The target was a bacterial heavy metal-responsive transcriptional regulator.

Target sequence: MKPLFIGKIAKQAGVPIKTIRYYEEVGLLSRAGRTSSGYRTYAFPVIDRLVFIKKAQTLGLTLKDIKSILDLADRGGCPCGHVQHTLKQSLQGLRQKIADLQEIEKKLVGAMRQKCPTDFRPSGSAICPKIQQKPKNKKVVS

Starting antibody Fv, numbered sequentially along each chain: VH: EVQLVESGGGLVQPGGSLRLSCAASGLTPRADYERWVRQAPGKGLEWVSLIGELGLIVYADSVKGRFIISRHNSKNILYLQMNSLRAEDTAVYFCARTYVEENKEVWGQGTAVTVSA VL: DIQLTQSPSFLSASVGDRVTITCRASQGIDDDLAWYQQKPGRAPKLLIYAASKLQSGVPSRFSGSGSGTVFTLTISSLQPEDFATYYCQQEDSFPYTFGQGTKLEIK

Backbone model:
């Protein structure tokens, strides 16, 4: 089939040219051909590979993770177990982030329930009890 | 050497579903990409969907959200799940595979789908 | 979507004739154009890719030319087995649309 230049694969994969060049530098692209003049050429499967890389990043995988997966697949191995492990790690990180955000939500709700006295006057380091008061209840954990 | 055979076509009522299959024969390497192309009676060719070896998936706007392209890697079978079928989906459906390094393109014979009340 | 318009839509010619079919794209597609032949009841067969490159196993009487928005398929000496419908297809942008087809009948 027809060799493609970087502009076409960028267009069809929806990936900036600079990003494609960076992926080449870090070894995420499996290979490039060359013209008689020495310009790099690519085949359609590179578009598929670029889309895979972007999709994996959306799921929270790092480029290092993605490289490990692609290296295993390139050697003819089945990467499914490695992918499963890597996705489980990403899910664990996401769940921790959700828990952290839920803790912030609880603190905000608590601050909103804090009543300000009608005659409260700032003095010294006491500016606003809605913000400065620590939670009274330590039952909130994450 | 590679031979493709489509199956799963038939008569279905509007709103119904069908799953088309495209099986490769013999010892066949994995294609770099595979696709479905359809042809309504007496009409021209229409590109429907494409799937790449690494999971690239693209659909024509006319089928997006209703059709699902997929494959079974170990059985080397390509599928097209067609849901919410309309009269306009009536066509012969061809599968095709492309092997980029070999500069080779292989087509099946087509399977007919008729969507009629 | 990129629209491809073929002309003529229908063509009648004699064995030995030189036949030319034109495909016009609604926007520039570089040389990302293929030509297909389809006989009744059969799957399409790739003839030309990248506007001008002959697919393996295709007779040398078939040739393609053009770039940008205007492309031609030429059959230099029409043979009886060339009775078919011919389609252009662009591969510049998804979806990879086809032209409407040119039906070639032999007189």
């Amino acid at each position: 089939m027809k060799p493609l230049f970087i502009g076409k694969i960028a267009k069809q994969a929806g990936v900036p040219i600079k990003t494609i060049r960076y992926y080449e530098e870090v070894g995420l692209l499996s290979r490039a051909g060359r013209t008689s003049s020495g310009y790099r050429t690519y085949a359609f499967p590179v578009i598929d590979r670029l889309v895979f890389i972007k999709k994996a990043q959306t799921l929270g995988l790092t480029l290092k993770d993605i490289k490990s997966i692609l290296d295993l697949a390139d050697r003819g191995g089945c990467p499914c177990g490695h992918v499963q492990h890597t996705l489980k790690q990403s899910l664990q990180g996401l769940r921790q982030k959700i828990a952290d955000l839920q803790e912030i939500e609880k603190k905000l709700v608590g601050a909103m329930r804090q009543k300000c006295p009608t005659d409260f006057r700032p003095s010294g380091s006491a500016i606003c009890p809605k913000i400065q008061q620590k939670p009274k209840n330590k039952k909130v954990v994450s | 050497e590679v031979q493709l055979v489509e199956s799963g076509g038939g008569l279905v009522q509007p709103g119904g579903s069908l799953r088309l299959s495209c099986a490769a024969s013999g010892l066949t390497p994995r294609a770099d990409y595979e696709r479905w192309v359809r042809q309504a009676p007496g009409k021209g060719l229409e590109w429907v969907s494409l799937i790449g070896e690494l999971g690239l998936i693209v659909y024509a706007d006319s089928v997006k959200g209703r059709f699902i392209i997929s494959r079974h890697n170990s059985k080397n079978i390509l599928y097209l799940q067609m849901n919410s079928l309309r009269a306009e989906d009536t066509a012969v459906y061809f599968c095709a595979r492309t092997y980029v390094e070999e500069n080779k393109e292989v087509w099946g014979q087509g399977t007919a789908v008729t969507v009629s009340a | 979507d990129i629209q491809l318009t073929q002309s003529p839509s229908f063509l009648s010619a004699s064995v030995g004739d030189r036949v030319t079919i034109t495909c016009r794209a609604s926007q520039g597609i570089d040389d990302d154009l293929a030509w297909y032949q389809q006989k009744p009841g059969r799957a399409p067969k790739l003839l030309i890719y990248a506007a001008s490159k002959l697919q393996s196993g295709v007779p040398s009487r078939f040739s393609g030319s053009g770039s940008g928005t205007v492309f031609t398929l030429t059959i230099s000496s029409l043979q009886p087995e060339d009775f078919a419908t011919y389609y252009c297809q662009q591969e510049d942008s998804f979806p990879y649309t086809f032209g409407q087809g040119t039906k070639l009948e032999i007189k």

All structures and binding outcomes described here were computed rather than measured.

The first step, heavy-chain E101K, gave a variant predicted to bind more tightly than the starting antibody, and it became the working design. Neither side chain at this CDR-H3 position touched the target consistently, so the contacts did not explain the gain.

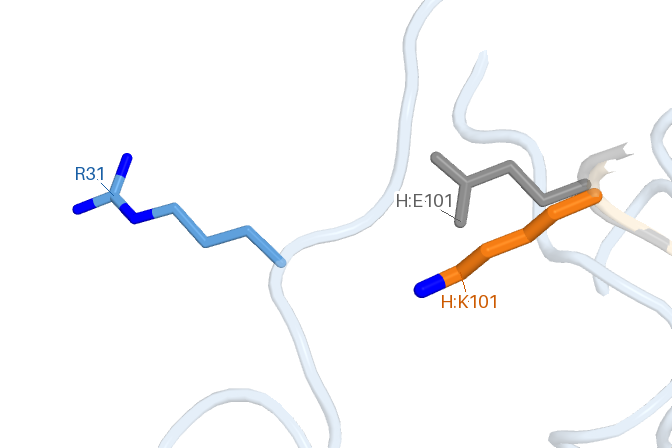
Heavy-chain E101K with target R31, showing the old side chain in gray, the new one in orange and target residues in blue. Each close-up shows one of several predicted models, with close polar atoms joined by dashes; the description keeps to bonds found in a majority of the models.

Against the working design, heavy-chain L54F was predicted to make a poorer binder and was set aside. In CDR-H2, L54 had rested against target D48 and R49 and made a backbone hydrogen bond to D48. The variant could not be placed reliably on the target. A rigid ring may have suited this spot less well than leucine.

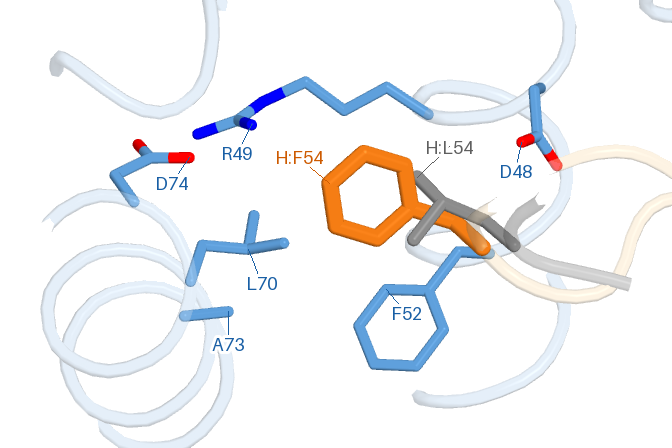
Heavy-chain L54F with target D48, R49, F52, L70, A73 and D74.

With heavy-chain G52L, the predicted advantage stayed with the working design. This CDR-H2 glycine had only grazed target D48, and the leucine variant had no dependable binding position. An added side chain may have crowded the loop or disturbed a backbone shape that glycine allowed.

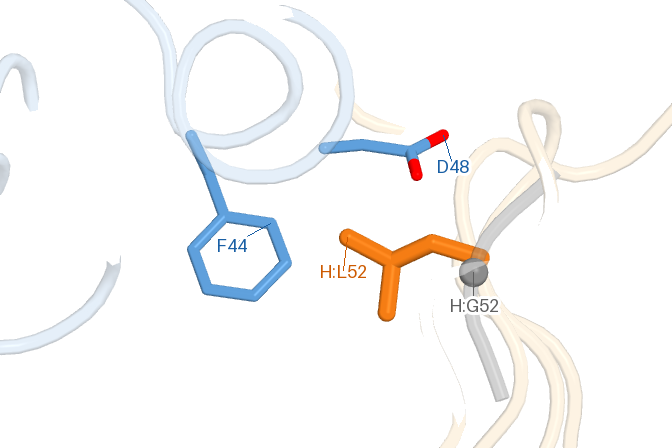
Heavy-chain G52L with target F44 and D48.

The predicted effect of heavy-chain G52R was strongly unfavorable, and the glycine stayed. Arginine might in principle have paired with target D48, but no reliable complex emerged. With both a greasy and a charged side chain faring worse, lack of room seemed the likelier problem.

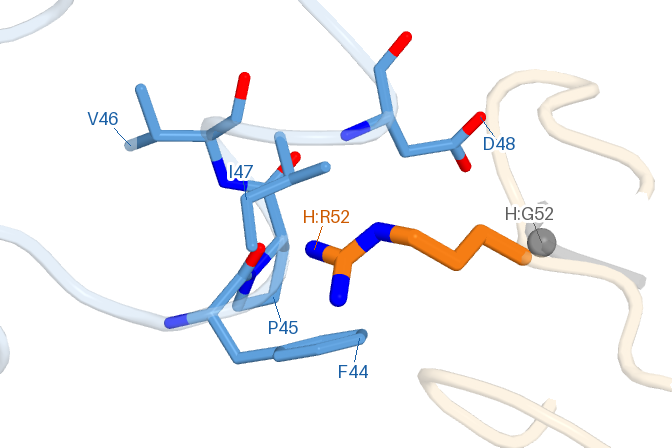
Heavy-chain G52R, superimposed on the earlier design's pose, with target F44, P45, V46, I47 and D48.

As for light-chain D31I, the antibody was predicted to bind better, and the replacement was kept. D31 in CDR-L1 had formed a salt bridge with target K2, whereas isoleucine made no lasting contact. Light-chain Y49 now lay against K2, and light-chain E91 formed a salt bridge with it. The lysine may simply have found better partners.

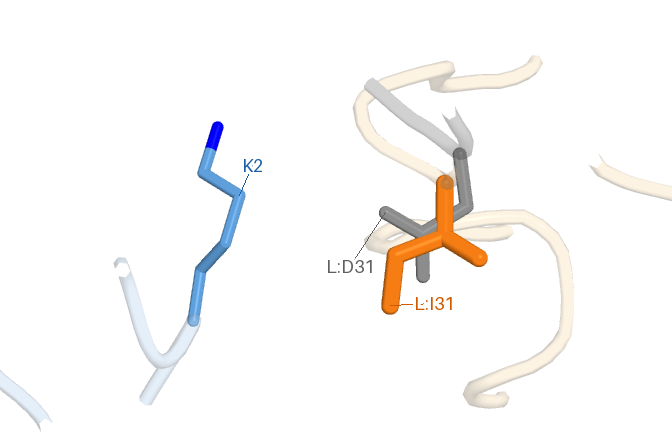
Light-chain D31I with target K2.

Heavy-chain L54F, tried on the updated working design, was predicted to reduce affinity and was dropped. The phenylalanine kept the packing and backbone hydrogen bond with target D48 but exchanged target R49 for F52. Across the interface, light-chain D32 lost its packing against target K8, as did light-chain Y49 against target K2. Accommodating the ring may have cost the light chain some of its fit.

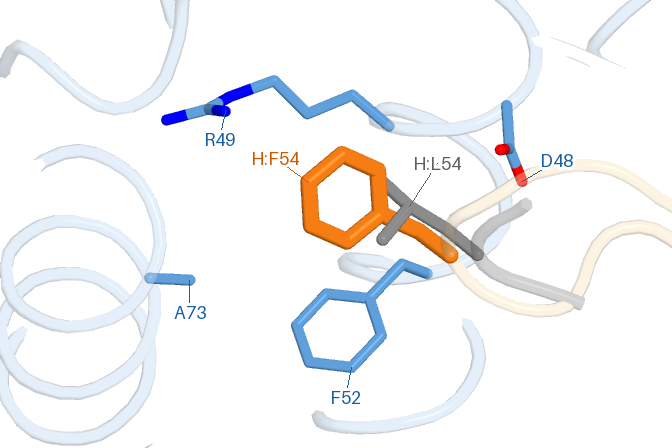
Heavy-chain L54F with target D48, R49, F52 and A73.

The heavy-chain V100L variant was predicted to bind far less tightly than the working design. V100 in CDR-H3 had nestled against target M1 and P45, while the leucine variant could not be positioned with confidence. Both residues are hydrophobic, so valine's shorter, beta-branched shape probably mattered.

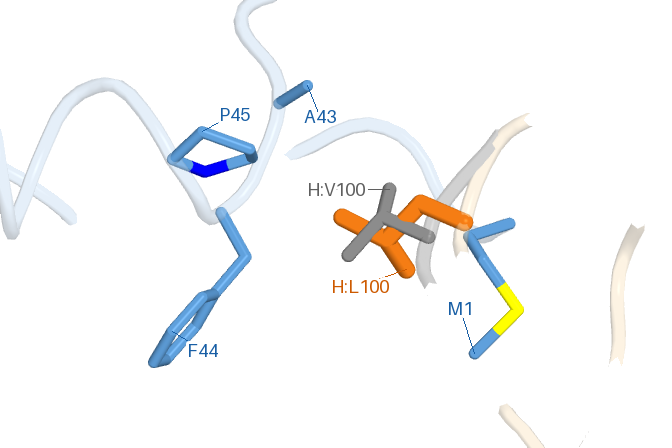
Heavy-chain V100L with target M1, A43, F44 and P45.

Together, heavy-chain L56F, light-chain I29F and light-chain D32S were predicted to make a much poorer binder. L56 in CDR-H2 had covered target F44, D48 and V51, with a backbone hydrogen bond to D48. In CDR-L1, I29 had just brushed target K8, and D32 had formed a salt bridge with it. The variant's placement was uncertain. Added bulk or the missing charge could have been responsible, but no single replacement could be blamed.

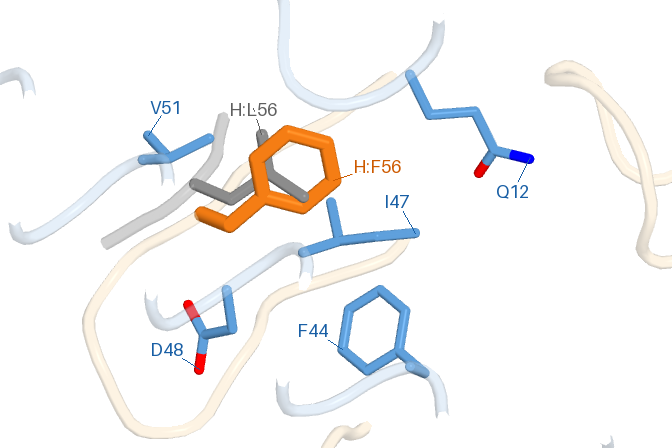
Heavy-chain L56F with target Q12, F44, I47, D48 and V51.

Light-chain F94S left the working design with a large predicted advantage. F94 in CDR-L3 had lain against target F44, and the serine variant yielded no trustworthy complex. Losing that aromatic contact, with nothing evident to compensate, may have unsettled this binding arrangement.

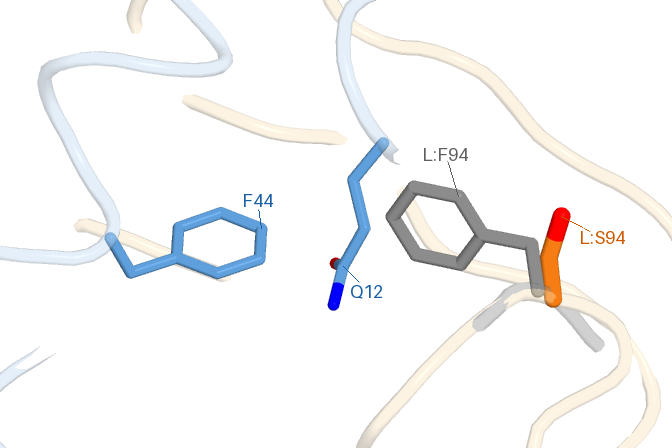
Light-chain F94S, superimposed on the earlier design's pose, with target Q12 and F44.

Heavy-chain G55M had roughly no predicted effect on binding and was not adopted. The CDR-H2 glycine had made backbone hydrogen bonds to target D48 and K55. Methionine kept the first and packed against target F52 and K55. Heavy-chain L54 also reached F52, but heavy-chain L56 lost target V51. The gains and losses apparently cancelled.

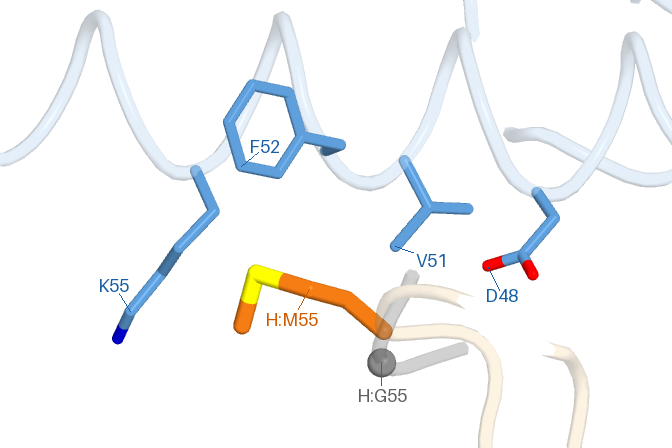
Heavy-chain G55M with target D48, V51, F52 and K55.

With light-chain Y96H, the antibody was expected to bind far worse. Y96 in CDR-L3 had hydrogen-bonded to target Q12 and packed against both Q12 and F44. The histidine variant found no convincing position, perhaps because its shorter, more polar ring could not serve both partners.

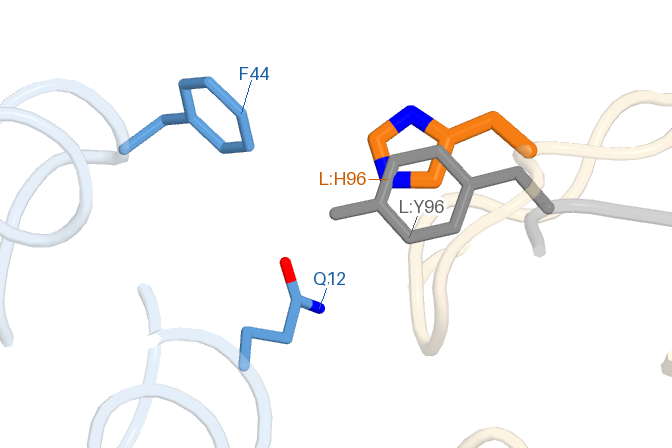
Light-chain Y96H with target Q12 and F44.

Heavy-chain N103W was predicted to reduce affinity sharply. The CDR-H3 asparagine had made only glancing contact with target M1. Tryptophan leaned on target K2, while heavy-chain V100 lost its contact with M1. The large ring may have displaced the target's N-terminus, though these small contact changes did not fully explain the drop.

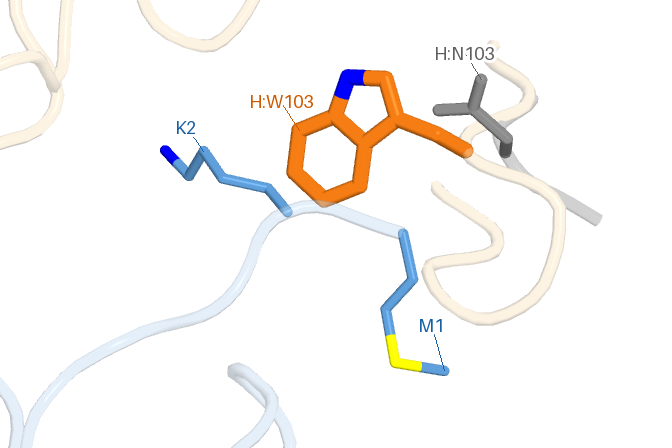
Heavy-chain N103W with target M1 and K2.

The heavy-chain E53R variant was predicted to bind more tightly and became the working design. Both residues made the same backbone hydrogen bond from CDR-H2 to target D48, and no new salt bridge appeared. Swapping a negative charge for a positive one near that aspartate plausibly improved the electrostatics.

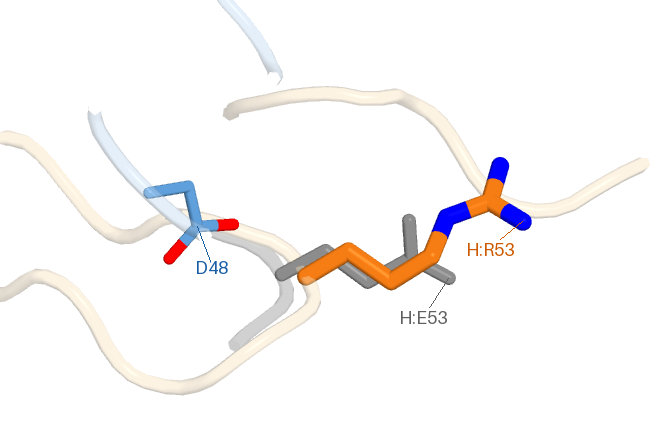
Heavy-chain E53R with target D48.

Heavy-chain K101R, light-chain D92N and light-chain F94G were together predicted to make a better binder, and all were carried forward. Where K101 had lacked a steady partner, R101 made backbone hydrogen bonds with target S36. In CDR-L3, N92 kept the backbone hydrogen bond to target Q12 but gave up the aspartate's salt bridges with target K8 and K11. G94 lost the contact with target F44 and only skimmed Q12.

The antibody also shifted on the target. Heavy-chain Y33 gained target Y42 and P45, and heavy-chain L54 gained target L70. Heavy-chain D32 lost target P45, heavy-chain V100 lost target M1, and light-chain D30 lost its salt bridge with target K8. The new heavy-chain contacts may have made light-chain F94 dispensable here, in contrast to the F94S step, but no replacement could be credited alone.

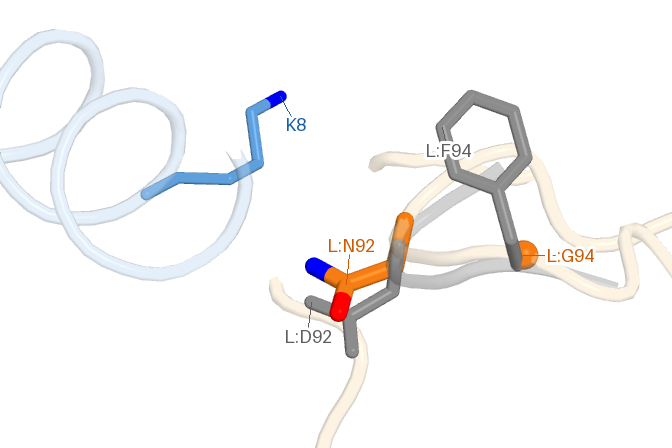
Light-chain D92N and F94G with target K8, the earlier binder superimposed on the variant's pose.

Against heavy-chain L54G, heavy-chain V100R and light-chain S93Y combined, the working design held a large predicted advantage. L54 had been packed against target D48, R49, F52 and L70, V100 against target G33, R34, Y42 and P45, and S93 in CDR-L3 against target Q12. The variant could not be placed reliably. It stripped one well-surrounded side chain and enlarged two others, and any of these changes could have done the damage.

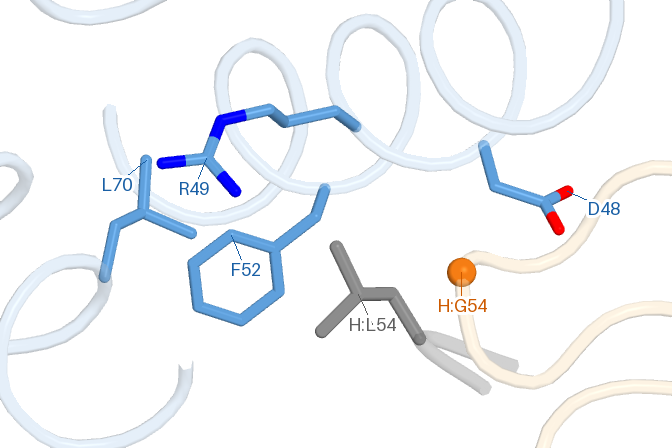
Heavy-chain L54G with target D48, R49, F52 and L70.

The best design overall was the working design at this point: VH: EVQLVESGGGLVQPGGSLRLSCAASGLTPRADYERWVRQAPGKGLEWVSLIGRLGLIVYADSVKGRFIISRHNSKNILYLQMNSLRAEDTAVYFCARTYVRENKEVWGQGTAVTVSA VL: DIQLTQSPSFLSASVGDRVTITCRASQGIDIDLAWYQQKPGRAPKLLIYAASKLQSGVPSRFSGSGSGTVFTLTISSLQPEDFATYYCQQENSGPYTFGQGTKLEIK

It carried heavy-chain E53R and E101R and light-chain D31I, D92N and F94G. It was predicted to bind far better than the starting antibody, with a confidently modelled interface.

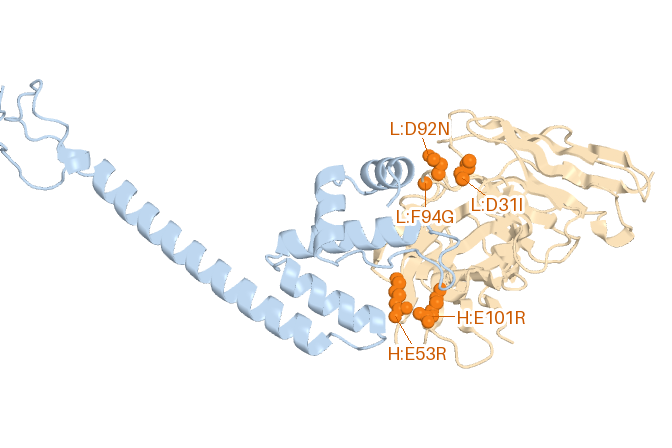
The final complex, with the target in pale blue, the binder in pale orange and side chains that differ from the start as orange spheres.

Overall, the predictions favored hydrophobic cover for target F44, supplied by heavy-chain Y33, L50 and L56 and light-chain Y96, and backbone hydrogen bonds from heavy-chain residues 53 to 56 to target D48. In the heavy chain, they preferred glycine at 52, leucine at 54, compact valine at 100 and positive over negative charge at 53 and 101. Small, polar heavy-chain N103 ended up hydrogen-bonded to target R40 and Y42. In the light chain, the best model paired acidic D32 and E91 with target K8 and R40, respectively, and kept a backbone hydrogen bond from N92 to target Q12.

The predictions argued against added bulk at heavy-chain 52, 54, 100 and 103, and against histidine at light-chain 96. Light-chain F94 was given up with a predicted gain only alongside other replacements and a shifted pose. Salt bridges were not all worth preserving, since those from light-chain D31 and D92 disappeared in steps that improved predicted binding.